# Minibinder designs against a Mycobacteriales KANL3/Tex30 alpha/beta hydrolase-like protein

A glutamate on an exposed beta strand marked the binding site on the target, a KANL3/Tex30 alpha/beta hydrolase-like domain-containing protein from Mycobacteriales. Beside that strand lay an alanine-rich helix.

Target sequence, possibly one domain of the protein: MSSVSEFDVSDDDGGASEDRVVGTLHRPDADPRAVVVLAHGAGANREATILVAVADELCARGLAVARIDLPYRQRRPKGPPSPSGAGRDRDGIRAATAHVGAVVDRDVPVFVGGHSYGGRQASMVAAESPGLVDGLILTSYPLHPPGKPDRLRTEHFPEIDCGVVVVHGASDPFATHDELVAALELVPGPTTLVEIAGVGHDLRPDRKPVAALTGDAVFAALF

Starting minibinder, 65 residues: VDLSGLSPAAAALARQAIRIFEAIDQPMEIGRIYFQVRKGNTRASVTFTIDERGDVPIDVESSDR

Predicted starting complex, target first:
Amino acid sequence: MSSVSEFDVSDDDGGASEDRVVGTLHRPDADPRAVVVLAHGAGANREATILVAVADELCARGLAVARIDLPYRQRRPKGPPSPSGAGRDRDGIRAATAHVGAVVDRDVPVFVGGHSYGGRQASMVAAESPGLVDGLILTSYPLHPPGKPDRLRTEHFPEIDCGVVVVHGASDPFATHDELVAALELVPGPTTLVEIAGVGHDLRPDRKPVAALTGDAVFAALF
Amino acid sequence: VDLSGLSPAAAALARQAIRIFEAIDQPMEIGRIYFQVRKGNTRASVTFTIDERGDVPIDVESSDR
Repeated sequence: MSSVSEFDVSDDDGGASEDRVVGTLHRPDADPRAVVVLAHGAGANREATILVAVADELCARGLAVARIDLPYRQRRPKGPPSPSGAGRDRDGIRAATAHVGAVVDRDVPVFVGGHSYGGRQASMVAAESPGLVDGLILTSYPLHPPGKPDRLRTEHFPEIDCGVVVVHGASDPFATHDELVAALELVPGPTTLVEIAGVGHDLRPDRKPVAALTGDAVFAALF
Repeated sequence: VDLSGLSPAAAALARQAIRIFEAIDQPMEIGRIYFQVRKGNTRASVTFTIDERGDVPIDVESSDR
């Protein structure tokens, strides 16, 4: 029987860590084949429909999956993150990854990812922390601000040595198809891009088989 | 699907994309799903178009750098 549990990671017994992270761990009935940490987009939290849908799918396929509230969500119940806090959000992803790894206590691959902002922070964790991340799972990567295609968020891509799965809506204003294909060529690790027509940034996991496609891509590309 | 025009590396990548699509075990709405897999200088992309009749035409492209 699979299970769901809550966790709250503070860096120490002092409690007030700036990288404090709260999450929900989905644990499969069988021994997990990997550990996955998924972070939400700007303005959201770990209950975002896309995170829940992907977590449920991957857990049903035998992965341990944590959906997390990034550290900034602890300080801001609503609204977007401050740009100055992004480093703390990445520290939170690392802390959650360490926590979930310890709970699962198995030598299995570690995947990190998320939706939009959270996926971008996860990709930077992979670039900054060699050997920590065995694969990236990115939904609706926010390649550039809408209307500003020259403001690319790819400076860290050359440092990503792991496999990368990107799931993208064809109408997403944060990246065109051609822009995303070109950007992923900067990544030394193998990349898999799944593009779904008829959806934009939210991917509409309630109307398109986004979770199933993500699961298929993860198992084909990262294992 | 006819992959005979592809290099062996590109054909292997295209088969991976087709395998991803074929693993889907649920009805899908009319629309287009695009897969691209890339390893090193080789890439392959496969587009699945789900039409009104339930047919799934498959278009395959590849490149080696």

All structures and binding outcomes here were predicted by computer, not measured.

In the starting design, the binder's first strand paired with the target's strand, through backbone hydrogen bonds from binder Arg32, Tyr34, Gln36 and Arg38 to target Ala197, Glu195, Leu193 and Thr191, respectively. The binder's first helix rested against target Asp216, Ala217 and Ala220. Each design was made from the best design so far and compared with it, and all replacements were in the binder.

1. Gln36Tyr, in the first strand, left predicted affinity about the same. Tyrosine kept the contact with target Val181 and the backbone bond to Leu193, while adding packing against Leu193 and a hydrogen bond to Glu185. The extra contacts brought no net benefit, and the starting design was retained.

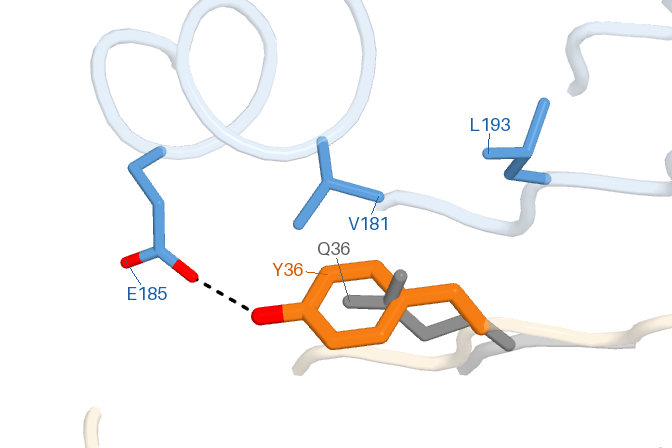
Gln36Tyr near target Val181, Glu185 and Leu193, with the old side chain in gray, the new one in orange and target residues in blue. Throughout, dashed lines are the polar contacts of just the one model drawn; only those that persist from model to model count as bonds in the text.

2. Tyr34Arg, in the same strand, was predicted to boost binding. Like tyrosine, arginine lay against target His177 and Glu195 and paired with the Glu195 backbone, but it also formed a salt bridge with that glutamate. Matching the target's negative charge probably explained the gain, although neighboring contacts shifted too. Arg34 was carried forward.

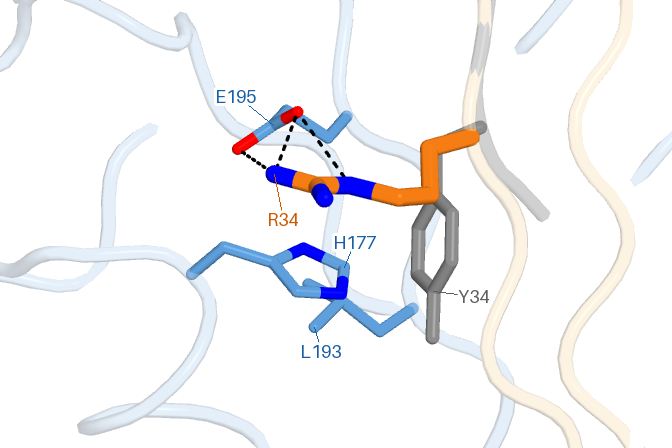
Tyr34Arg with target His177, Leu193 and Glu195.

3. Phe35Trp, at the next strand position, gave a poorer predicted binder. Phenylalanine had rested on target Val194, and tryptophan reached Thr192, Asp216 and Ala217 as well. However, binder Ile20 lost its contact with target Ala217, and binder Gln16 and Gln36 also gave up contacts. The larger ring may have crowded its neighbors, and it was not kept.

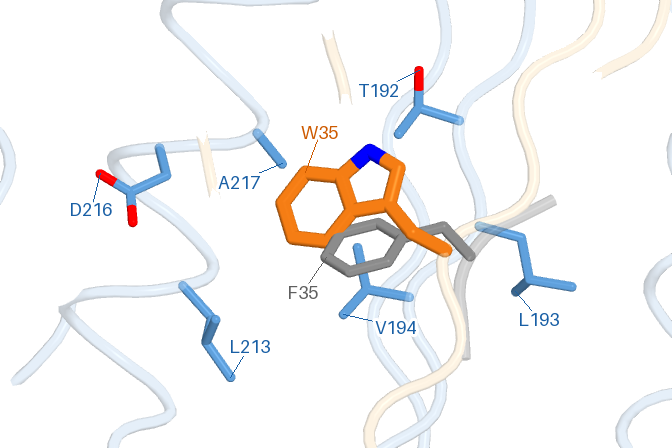
Phe35Trp among target Thr192, Val194, Leu213, Asp216 and Ala217.

4. Arg38Pro, further along the strand, was predicted to destabilize the complex severely. Arginine had paired with the backbone of target Thr191, hydrogen-bonded to the backbones of Leu184, Val187 and Gly189, and leaned on Glu185. Proline merely touched Gly189 and Pro190, and the binder docked differently. Proline has no amide hydrogen to donate, so it probably broke the strand pairing. Arg38 stayed.

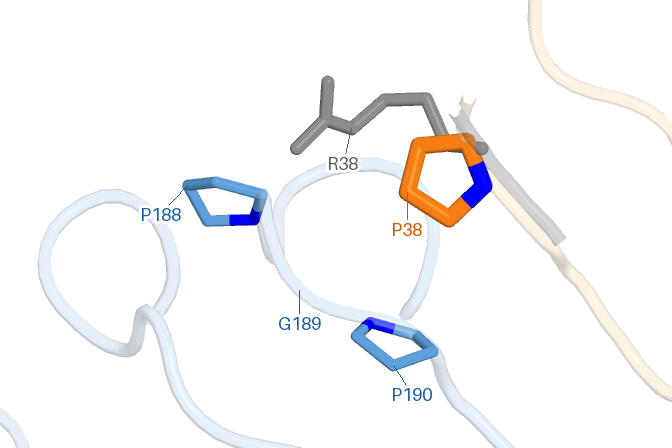
Arg38Pro near target Pro188, Gly189 and Pro190, with the old binder overlaid on the new pose.

5. With Val37Ser, also in the first strand, predicted affinity was lower. Both side chains only grazed target Thr191 and Thr192, so direct contacts did not explain the drop, though binder Arg38 lost its packing against target Glu185. Valine favors a strand conformation more than serine does and may have steadied this segment. It remained in place.

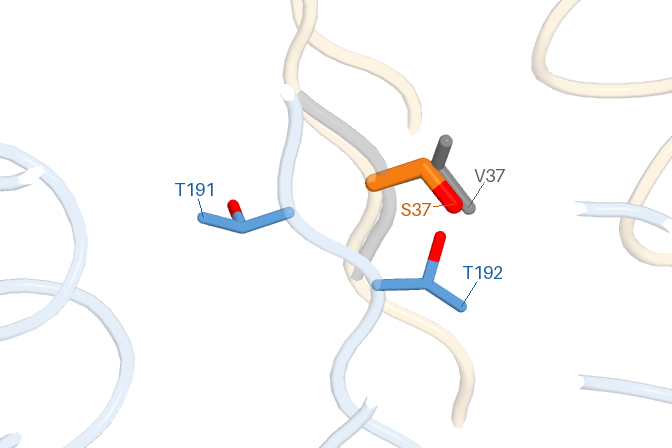
Val37Ser beside target Thr191 and Thr192.

6. Ile20His, in the first helix, was expected to reduce affinity. Isoleucine had covered target Asp216, Ala217 and Ala220, whereas histidine met only Asp216. The methyl groups of those alanines offered a nonpolar patch that likely suited an aliphatic side chain better than a polar ring. The replacement was dropped.

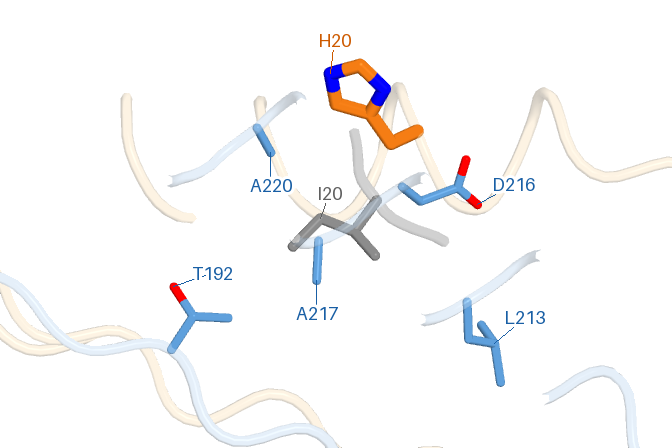
Ile20His facing target Leu213, Asp216, Ala217 and Ala220.

7. Ile20Arg, at the same position, was predicted to diminish binding sharply. Arginine touched target Ala220 and hydrogen-bonded to its backbone, but left Asp216 and Ala217. The binder shifted, and its Ile24 came away from target Leu213. No salt bridge formed with Asp216, which suggested that a long, charged side chain fitted this patch poorly despite the nearby acid. Ile20 was retained.

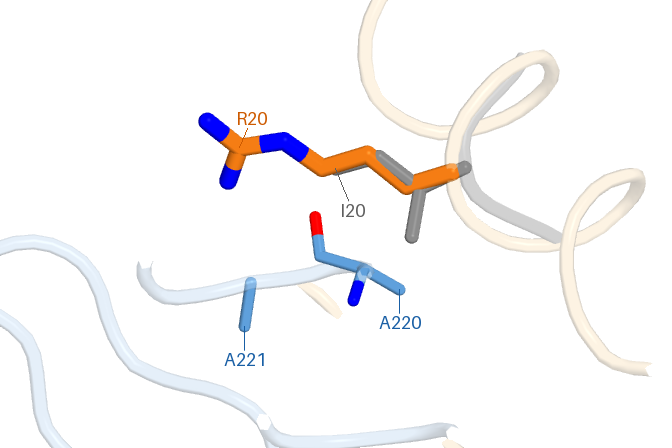
Ile20Arg near target Ala220 and Ala221, with the old binder overlaid on the new pose.

8. Arg38Met made little difference to predicted binding. Methionine gave up the side-chain hydrogen bonds to target Leu184, Val187 and Gly189, but packed against Leu184 and preserved the backbone pairing with Thr191. Set beside the proline result, this suggested that the backbone mattered more here than the charge, although new contacts from binder Gln36 and Arg43 may have compensated. The best design so far was unchanged.

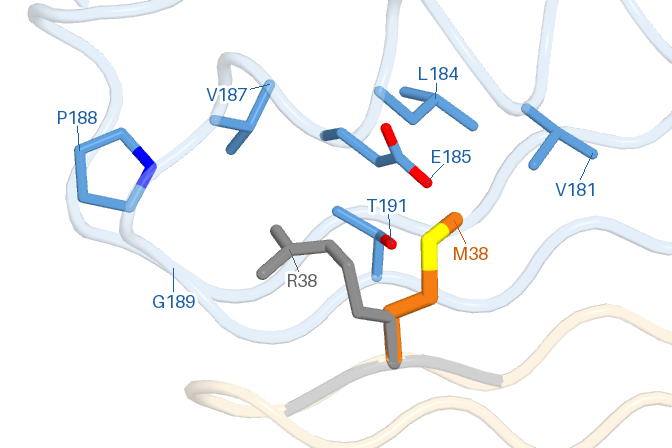
Arg38Met with target Leu184, Glu185, Val187, Gly189 and Thr191.

9. Gln36Val was predicted to stabilize the complex. Valine made the same contacts as glutamine, sitting against target Val181 and Leu193 and pairing with the Leu193 backbone. Nearby, binder Arg34 gained a hydrogen bond to target His177, and binder Arg43 reached Val181. A compact, beta-branched residue may have supported the strand while leaving its neighbors room that glutamine and tyrosine did not. Val36 joined Arg34 in the best design so far.

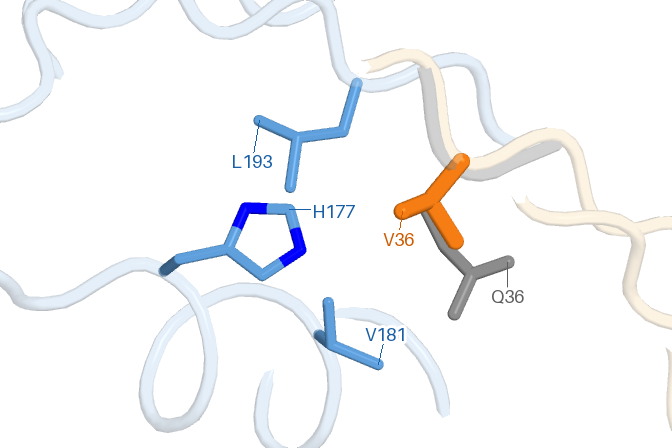
Gln36Val beside target His177, Val181 and Leu193.

10. Phe35Ile produced a better predicted binder. Isoleucine rested on target Val194 just as phenylalanine had, while binder Gln16 lost a hydrogen bond to target Thr192 and binder Val36 lost its packing against Leu193. The contacts therefore did not account for the gain. Together with the tryptophan result, it suggested that a smaller, strand-favoring side chain fitted this space better. Ile35 was kept.

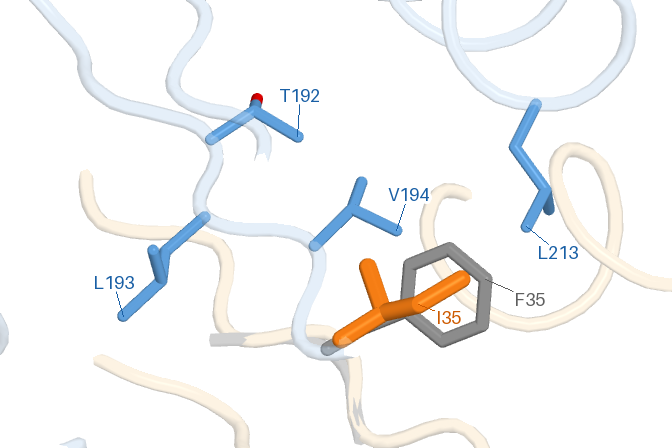
Phe35Ile with target Thr192, Leu193, Val194 and Leu213.

11. Met28Leu and Ile30Pro, made together in the loop before the first strand, were expected to enhance affinity. Leucine took over methionine's contact with target Pro209. Binder Ile30 had only brushed target Lys208, and proline made no lasting contact. Proline may have stiffened the loop, or leucine may have sat more snugly, but neither replacement was tested alone. Both were carried forward.

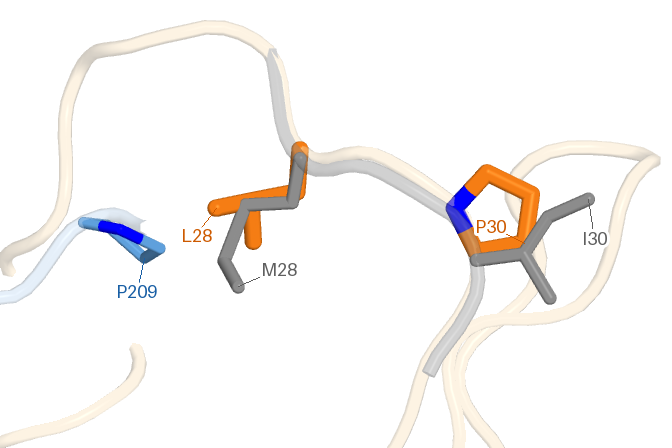
Met28Leu and Ile30Pro with target Pro209.

12. After Gln26Val, in the same loop, predicted affinity was essentially unchanged. Glutamine had skimmed target Pro209 and Ala212, and valine skimmed only Pro209. The position seemed too peripheral for this replacement to matter, and Gln26 stayed.

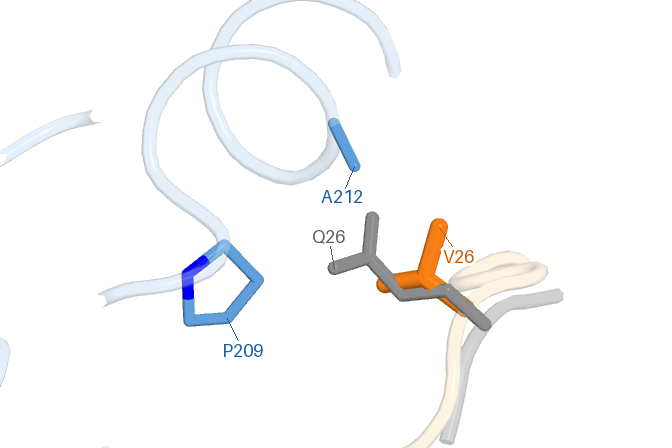
Gln26Val near target Pro209 and Ala212.

13. Gln16Ala, in the first helix, was predicted to diminish binding. Glutamine had lain against target Ala220 and hydrogen-bonded to its backbone, while alanine had no persistent contact with the target. The longer, amide-bearing side chain probably helped fasten the helices together, and it was retained.

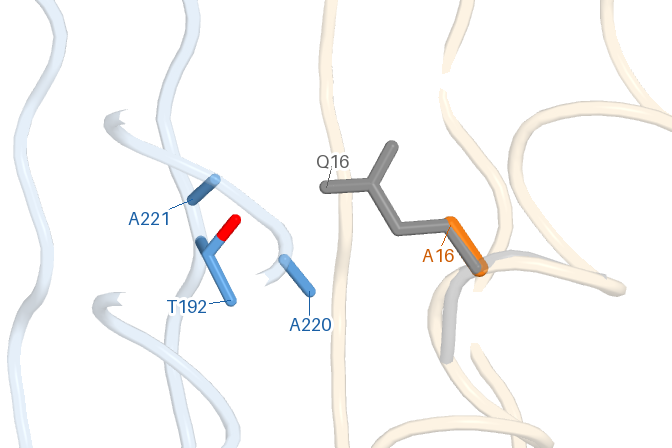
Gln16Ala with target Thr192, Ala220 and Ala221.

14. Arg38Lys gave a comparable predicted binder. Lysine maintained the pairing with target Thr191 and the hydrogen bonds to the Val187 and Gly189 backbones, and it packed against Leu184, Glu185 and Thr191. As with methionine, a long side chain on an intact backbone appeared sufficient. The best design so far kept its arginine.

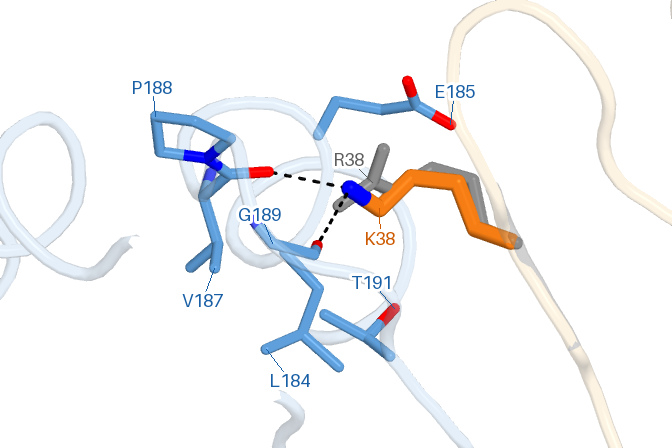
Arg38Lys among target Leu184, Glu185, Val187, Gly189 and Thr191.

15. With Ile20Lys and Ala23Arg together in the first helix, predicted affinity was far lower. Lysine held on to target Ala220 but not Asp216 or Ala217, and arginine lost the contact that alanine had made with Asp216. The backbone hydrogen bond from binder Ile24 to Asp216 also disappeared. The result resembled that of Ile20Arg, consistent with charge being unwelcome at position 20, but the share due to each replacement was unknown. Neither was kept.

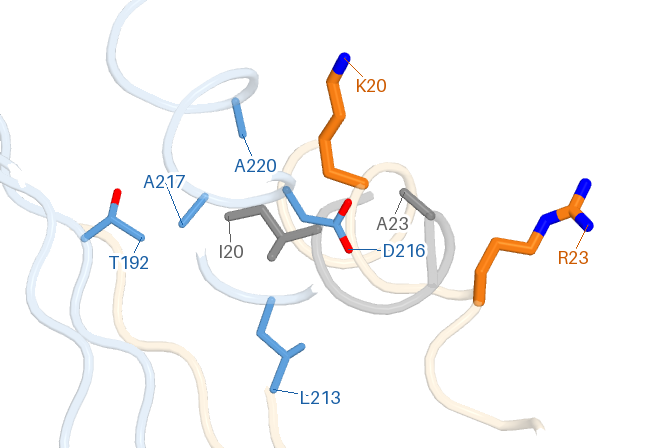
Ile20Lys and Ala23Arg facing target Leu213, Asp216, Ala217 and Ala220.

Design 11 was the best overall and a far better predicted binder than the start. It carried Met28Leu, Ile30Pro, Tyr34Arg, Phe35Ile and Gln36Val.

Final sequence: VDLSGLSPAAAALARQAIRIFEAIDQPLEPGRIRIVVRKGNTRASVTFTIDERGDVPIDVESSDR

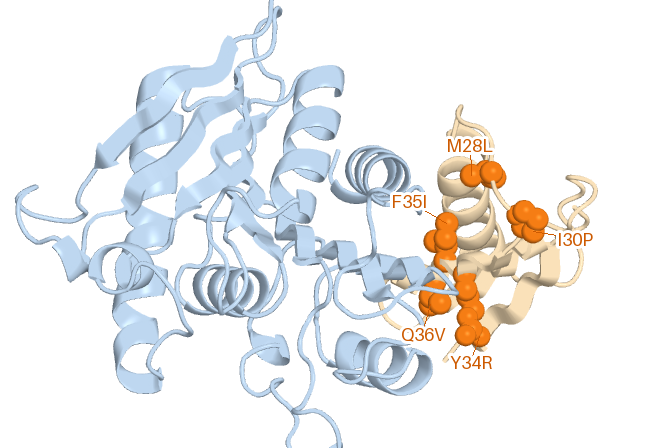
The final complex, with the target in pale blue, the binder in pale orange and side chains that differ from the start as orange spheres.

Overall, the predictions favored a binder strand whose positions 32, 34, 36 and 38 paired with the target backbone from Ala197 to Thr191. Along it, they favored arginine at 34, joining Arg32 opposite target Glu195, and compact, beta-branched hydrophobic residues at 35 to 37. Position 38 accepted arginine, lysine or methionine. In the binder's helix, the predictions preferred isoleucine at 20 over target Ala217 and Ala220, and glutamine at 16 reaching the Ala220 backbone. In the loop, they preferred Leu28 and Pro30 as a pair. They disfavored proline at 38, tryptophan at 35, serine at 37, alanine at 16, and polar or positively charged side chains at 20, over the target's alanine patch.